Minibinder mutations against a Bacillales KilA-N DNA-binding domain-containing protein

The target is a KilA-N DNA-binding domain-containing protein from Bacillales.

Target sequence: MMMNIRYNEQPVLLTKEVAKLYSVQQKEIGKNFLEHIERFEEGEHFYLLEDEELEMFIKEYPKAVSQQEDYVFLWTDKGLYEHARLLNGKNVWRAYCEYIYHNFEYWEKVQRFIRIVQNAASFIETHPYSNELMRGCNRK

Starting minibinder: MSEIRKELKKMLKELNKMGDELTEMGKKHKKGEMVDMEYFEKLFKEYEKLVEEFAEKVEEYKSLQ

This is the structural model for those sequences.
């Protein structure tokens, strides 16, 4: 189960959570990063927290890491994507997409907006005359 | 036809096109297929803005009925 950690107003995963999601060992995630460091940009794909930033993070998520940890990696959705590319397994891509889909609030908003548009379209279609043009006529 | 009704129909054509594209991308995403998530987010933000403008115009149109 994911801890629903948020950092800089976005969902992030701990390295152990990425490993669990993709059914790999944590060291494979570390290996991906170290062997392909040019693919990962801090602030885009991951955040490396240490010192003050780590202390503040531990205050907010005390169960996520031990207070004795010297650093923590937080992986963004873009970071999860790059790891999925490097691992490149069908099961990995399925897990990535299922994770993103469940956290991707836009899908629910898309469905709601489509219903709003359809309802309004129905009204426009069934009311071809505007009172702007017919203000002096009786309505039925 | 009134000018506002013409504008609403034009907005509706664009909204339907964007909605169809977002829906197709969502279906691919649900099946585990690769989707350009940066493009999806950009398109959704444009869609959301146009839906809000459309809704305001629809309320204006309704007030003229």
């Amino acid at each position: 189960m994911m801890m629903n950690i948020r950092y800089n107003e976005q969902p992030v995963l701990l390295t152990k959570e990425v490993a669990k999601l993709y059914s790999v060992q944590q060291k494979e995630i570390g290996k991906n990063f170290l062997e392909h460091i040019e693919r990962f940009e801090e602030g885009e794909h991951f955040y490396l927290l240490e010192d003050e930033e780590l202390e503040m993070f531990i205050k907010e998520y005390p169960k996520a890491v031990s207070q004795q940890e010297d650093y923590v990696f937080l992986w963004t959705d873009k970071g999860l994507y790059e790891h999925a590319r490097l691992l490149n397994g069908k099961n990995v891509w399925r897990a990535y997409c299922e994770y993103i889909y469940h956290n991707f609030e836009y899908w629910e908003k898309v469905q709601r907006f489509i219903r709003i548009v359809q309802n309004a379209a129905s009204f426009i279609e069934t009311h071809p005359y505007s009172n702007e043009l017919m203000r002096g006529c009786n309505r039925k | 036809m009134s000018e506002i009704r013409k504008e609403l129909k034009k907005m509706l054509k664009e909204l339907n096109k964007m909605g169809d594209e977002l829906t197709e991308m969502g279906k691919k995403h649900k099946k585990g297929e690769m989707v350009d998530m940066e493009y999806f987010e950009k398109l959704f933000k444009e869609y959301e803005k146009l839906v809000e403008e459309f809704a305001e115009k629809v309320e204006e149109y309704k007030s003229l009925q």

All structures and binding effects described here are computational predictions that experiments would have to confirm.

The first mutant carries M18L and H29Q, and computed binding goes up sharply. The starting design has no reliable placement on the target, whereas the mutant docks with Q29, in helix 1, against target C97, E98 and Y101. L18 makes no consistent target contact and may act through the binder's own packing, but the two effects cannot be separated. This mutant becomes the template, the best design so far and the one that receives further mutations.

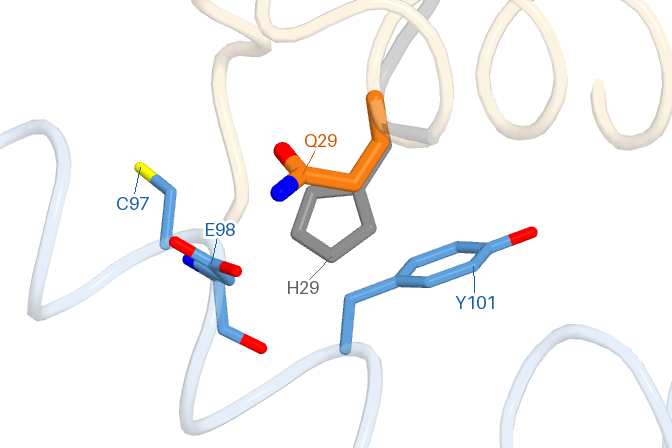
H29Q beside target C97, E98 and Y101, with the old side chain in gray, the new one in orange and target residues in blue. Each close-up shows one of several predicted models, with close polar atoms joined by dashes; some don't hold up in repeat predictions, and the text doesn't count them.

Y47T with E48L gives a far poorer predicted binder. Both helix 2 residues rest on target F113 in the template, and the mutant has no dependable binding mode. Threonine may be too small to replace tyrosine against that ring, though E48L could also contribute.

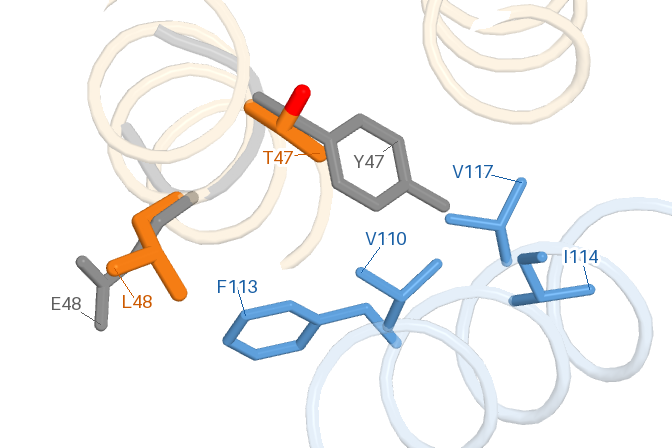
Y47T and E48L near target V110, F113, I114 and V117.

With R5Q and A55M, the modelled interaction gets much weaker. Binder R5 hydrogen-bonds to the backbone of target I124 and lies against I124 and P128, while Q5 meets target Y129 instead. M55 gains contact with target I116 and A120, but the binder shifts and loses contacts with target R94, C97 and Y101, which may outweigh the gain.

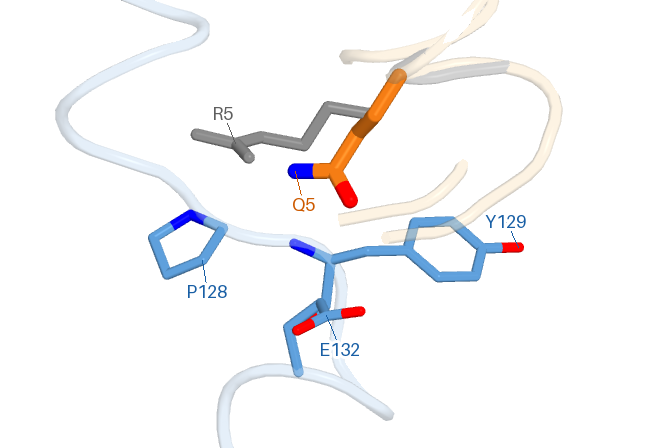
R5Q with target P128, Y129 and E132.

E48K plus E56D is predicted to be very damaging. In the template, E48 touches target F113 and E56 has no stable partner on the target. The mutant cannot be placed with confidence, and these contacts do not explain why.

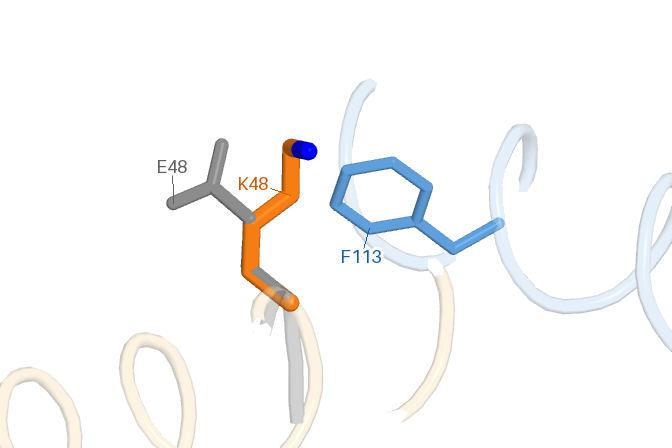
E48K next to target F113.

Computed binding goes down with R5K and Q29L. K5 still touches target I124 but lacks arginine's backbone hydrogen bond and its contact with target P128. L29 keeps target C97 and Y101 and trades E98 for F104, while binder G32 loses a backbone hydrogen bond to target R94. The missing hydrogen bonds are a plausible cause.

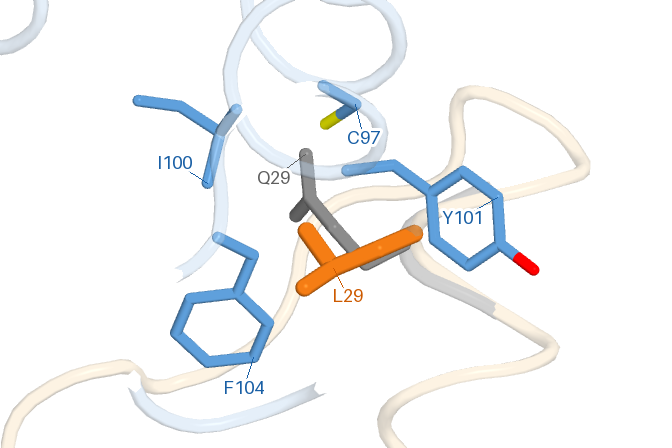
Q29L among target C97, I100, Y101 and F104.

The G26L and Y47W mutant is expected to be a much weaker binder. In the template, G26 in helix 1 just grazes target Y101 and W107, and Y47 lies on target F113. Both replacements add bulk, so crowding may be why no convincing complex forms.

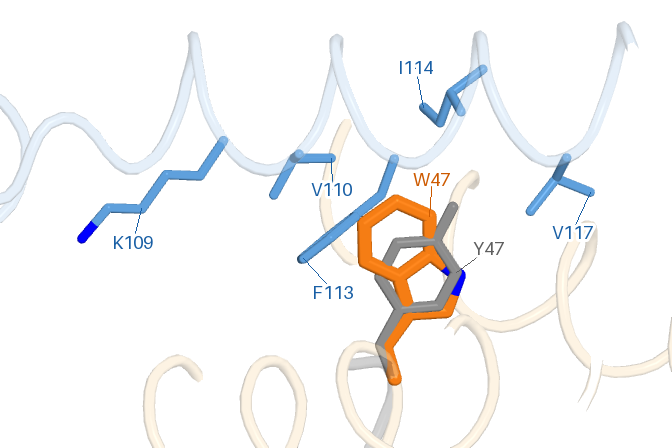
Y47W with target K109, V110, F113, I114 and V117.

Combining M34Y, Y47Q and Q65S sends computed binding steeply down. Binder loop position 34 lets go of target W93, and binder M37 loses target Y101 and Y106. Q47 still touches target F113, while position 65 exchanges packing on target F123 for a backbone hydrogen bond with N131. Reduced packing against aromatic rings may account for the drop.

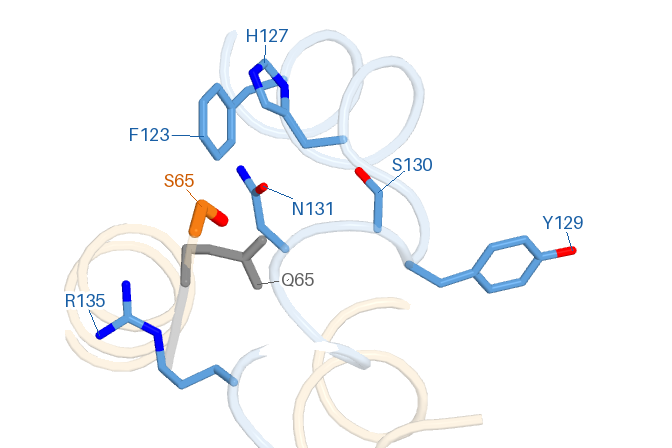
Q65S near target F123, H127, S130 and N131.

F40H and F44D together are predicted to be severely damaging. On helix 2 of the template, F40 contacts target Y101 and Y106, and F44 sits among target Y106, K109, V110 and F113. The mutant has no well-defined docking, probably because polar side chains, especially a charged aspartate, are costly to bury in this largely nonpolar patch.

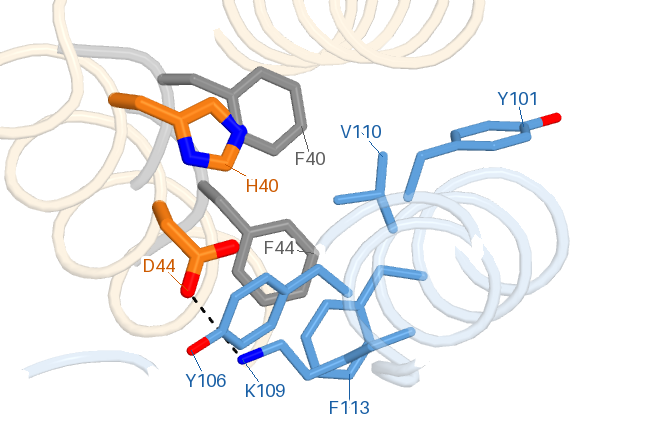
F44D and F40H facing target Y101, Y106, K109, V110 and F113.

The modelled interaction gets far weaker with M34W and Y47L. Binder M34 and Y47 originally meet target W93 and F113, respectively, and the mutant's placement is uncertain. Both replacements are hydrophobic, which suggests that shape also matters at one or both sites.

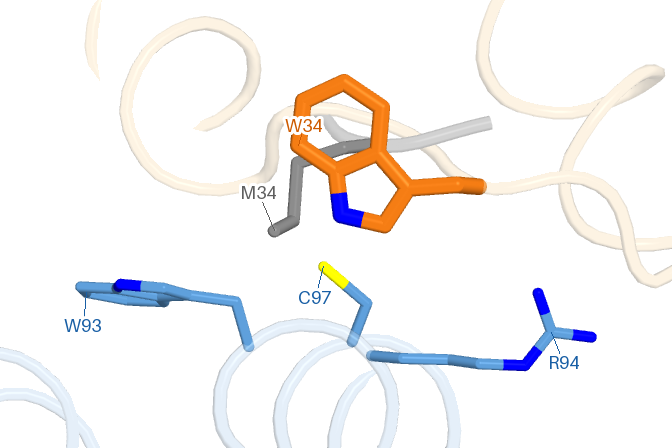
M34W beside target W93, R94 and C97.

R5Q, E48K and F54L make a better predicted binder. Q5 hydrogen-bonds to the target backbone at P128 rather than I124, K48 stays on target F113, and the smaller L54 keeps target V117 and A120 but no longer reaches I124. The binder shifts, bringing its M37 to target Y81 and giving up contacts with target Y101, W107 and V110. R5Q and E48K each appeared in a poorer mutant, so either F54L or the combination may be responsible. All three mutations enter the template.

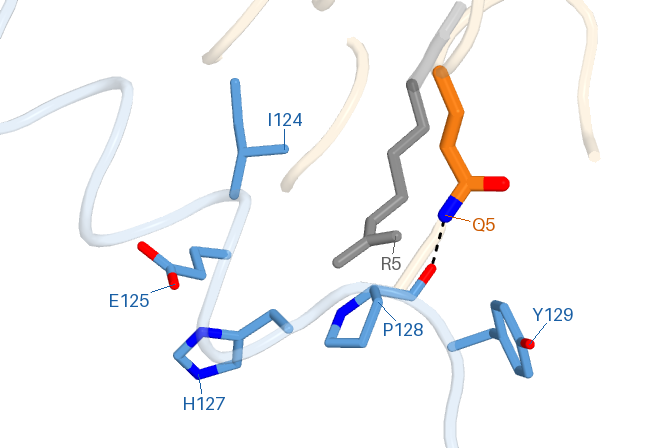
R5Q alongside target I124, H127, P128 and Y129.

Adding A55M and E56D is predicted to be advantageous. Neither original helix 2 residue holds a steady target contact. Now M55 lies against target W93 and I116, a suitable site for a flexible nonpolar chain, and the acidic D56 touches target K90 and forms a salt bridge with R94. The binder moves again, regaining helix 1 contacts with target W107 and V110 while losing some others. Both mutations were part of poorer mutants on the earlier template, so their value seems to depend on the surrounding sequence. This mutant becomes the template.

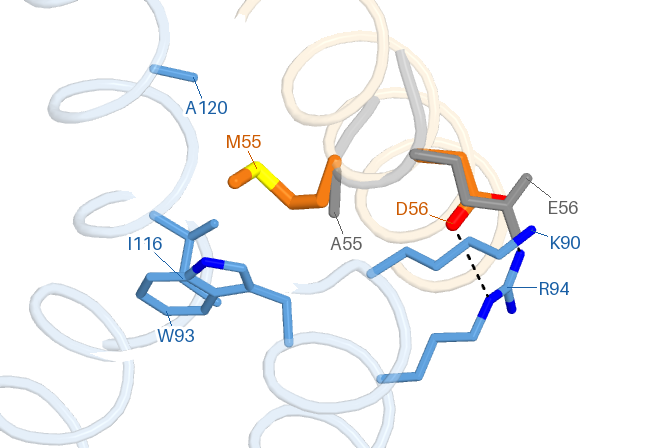
A55M and E56D with target K90, W93, R94, I116 and A120.

Computed binding goes far down with K27D, E53P and L64F. The long K27 lies on target W107, which D27 hardly reaches, and position 64 only skims target N131 before and after. P53 loses a marginal contact with target R94 and, as a proline, probably distorts helix 2. That would fit neighbouring E52 losing its salt bridge to target R94, and L54 losing target A120.

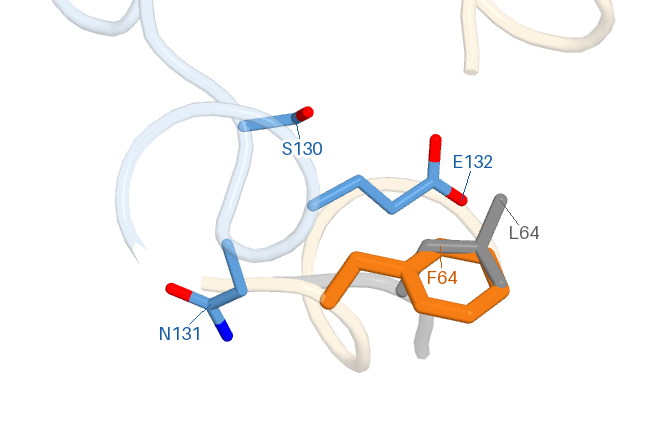
L64F near target S130, N131 and E132.

Y47L, V51L and Q65F yield a much poorer predicted binder. Position 47 keeps target F113, position 51 keeps target F113 and I116, and position 65 moves from target S130 to H127 and L133. Binder D56 gains a salt bridge with target K90, but binder E52 and M55 lose target C97 and I116, respectively. Helix 2 may fit less well, though no single cause stands out.

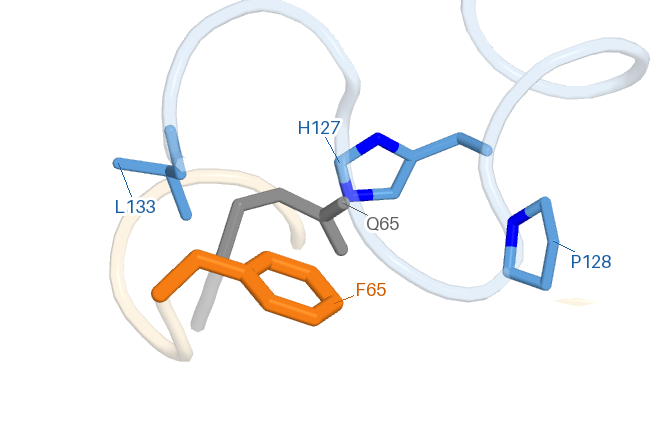
Q65F with target H127, P128 and L133.

A mutant bearing F44E, V51Y and L54V is expected to be a far weaker binder. The template residues cover a largely hydrophobic strip that includes target V110, F113, I116, V117 and A120. Adding a charge, enlarging one side chain and shortening another probably spoils that match, and no credible docking remains.

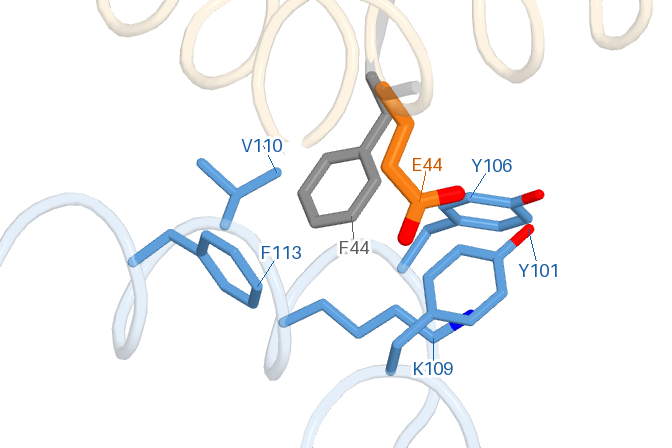
F44E facing target Y101, Y106, K109, V110 and F113.

With L22I and F44Y, the modelled interaction gets much weaker. I22 retains target V110, and Y44 retains target K109, V110 and F113 but loses Y101. Binder K27, F40 and E52 also lose contacts. Either tyrosine's added hydroxyl or isoleucine's branch near the backbone could disturb a close fit.

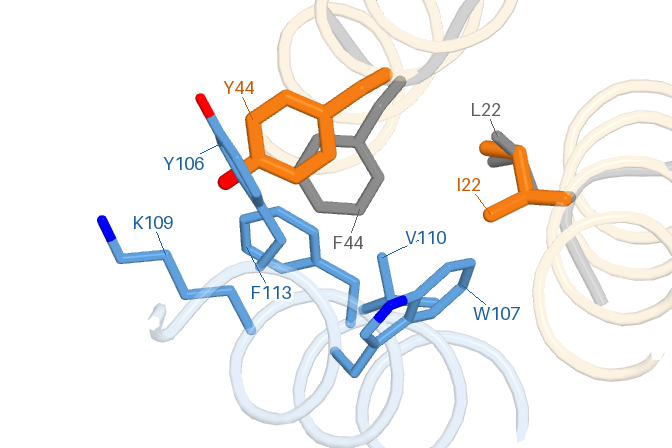
F44Y and L22I by target Y106, W107, K109, V110 and F113.

The combination of Y47I, E59L and Q65W is predicted to be highly damaging. I47 scarcely reaches target F113, where tyrosine packs. L59 still lies by target G89 and K90 and adds N88, but its side chain cannot make glutamate's hydrogen bond to the G89 backbone. W65 meets target H127 instead of S130. Lost ring packing and the lost hydrogen bond may both count.

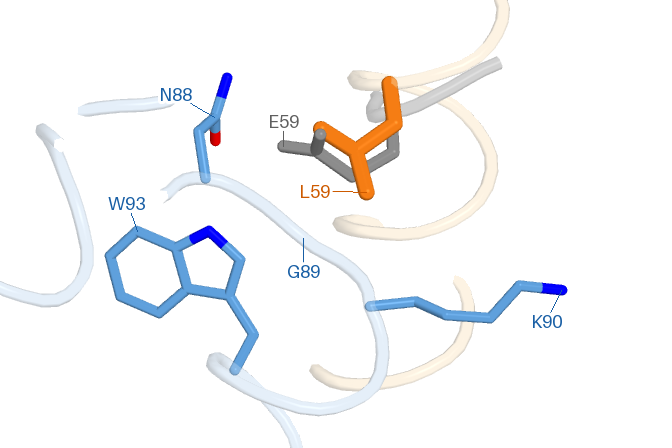
E59L beside target N88, G89, K90 and W93.

K30L, Y47E and V51Y take computed binding sharply down. In the template, K30 lies along target W107, Y47 on target F113, and V51 on target F113 and I116. The mutant has no clear bound position, possibly because a charge and a bulky ring are introduced at the same nonpolar patch.

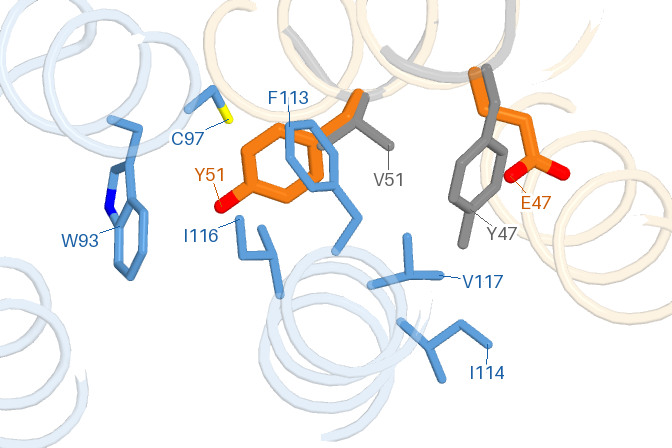
V51Y and Y47E near target F113, I114, I116 and V117.

F44W with L64H is a far poorer predicted binder. W44 touches the same target residues as F44, and position 64 stays peripheral, brushing target S130 instead of N131. Binder F40, E41 and E52 lose target V110, Y106 and C97, respectively, suggesting that the larger ring displaces helix 2.

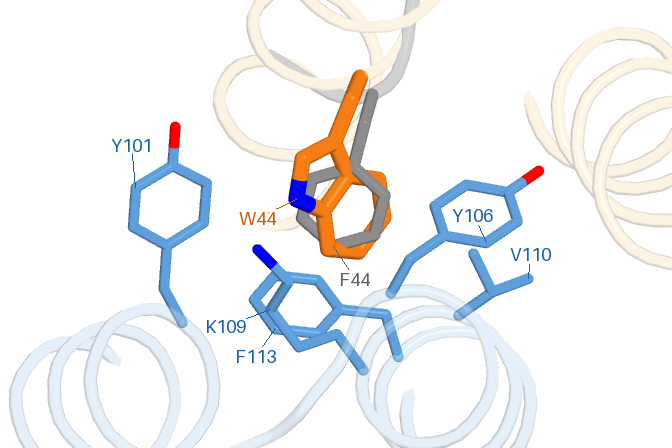
F44W among target Y101, Y106, K109, V110 and F113.

The best design overall carries R5Q, M18L, H29Q, E48K, F54L, A55M and E56D. It has a confidently modelled interface and is expected to be a much stronger binder than the starting design.

Final sequence: MSEIQKELKKMLKELNKLGDELTEMGKKQKKGEMVDMEYFEKLFKEYKKLVEELMDKVEEYKSLQ

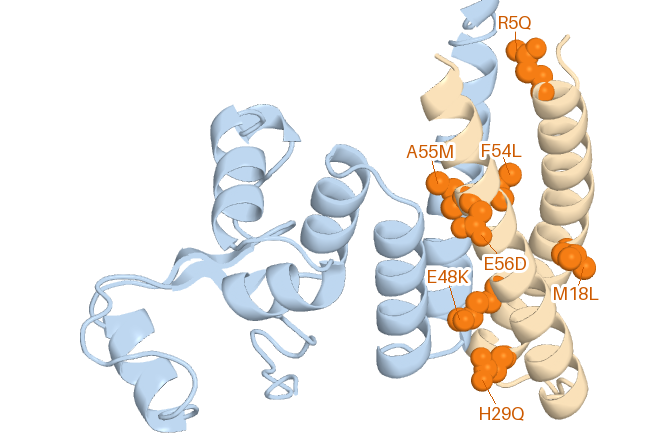
The final complex, with the target in pale blue, the binder in pale orange and side chains that differ from the start as orange spheres.

The predictions favor a binder that covers the target's nonpolar helical surface from Y106 to I124 with closely fitted side chains. Binder helix 2 carries most of the interface, with aromatic F40, F44 and Y47 over target Y106, V110 and F113, compact V51 and L54 over target F113 to A120, flexible M55 at target W93 and I116, and Y61 at target F123 and I124. Helix 1 adds L8, L12, L15 and L22, and lays the long chains of K27 and K30 on target W107.

Around this core, the models favor complementary polar groups: acidic E52 and D56 for target R94, basic K48 for target E98, and Q5 and E59 for hydrogen bonds to the target backbone at P128 and G89, respectively.

The predictions argue against charge in the nonpolar core, extra bulk at binder position 51 and proline within helix 2. Every mutant that replaces binder F44 or Y47 is a much poorer predicted binder, even with another aromatic residue, although each also carries other mutations. Mutations at binder positions 5, 48, 55 and 56 appear in both better and poorer mutants, so they are best judged together with the rest of the sequence.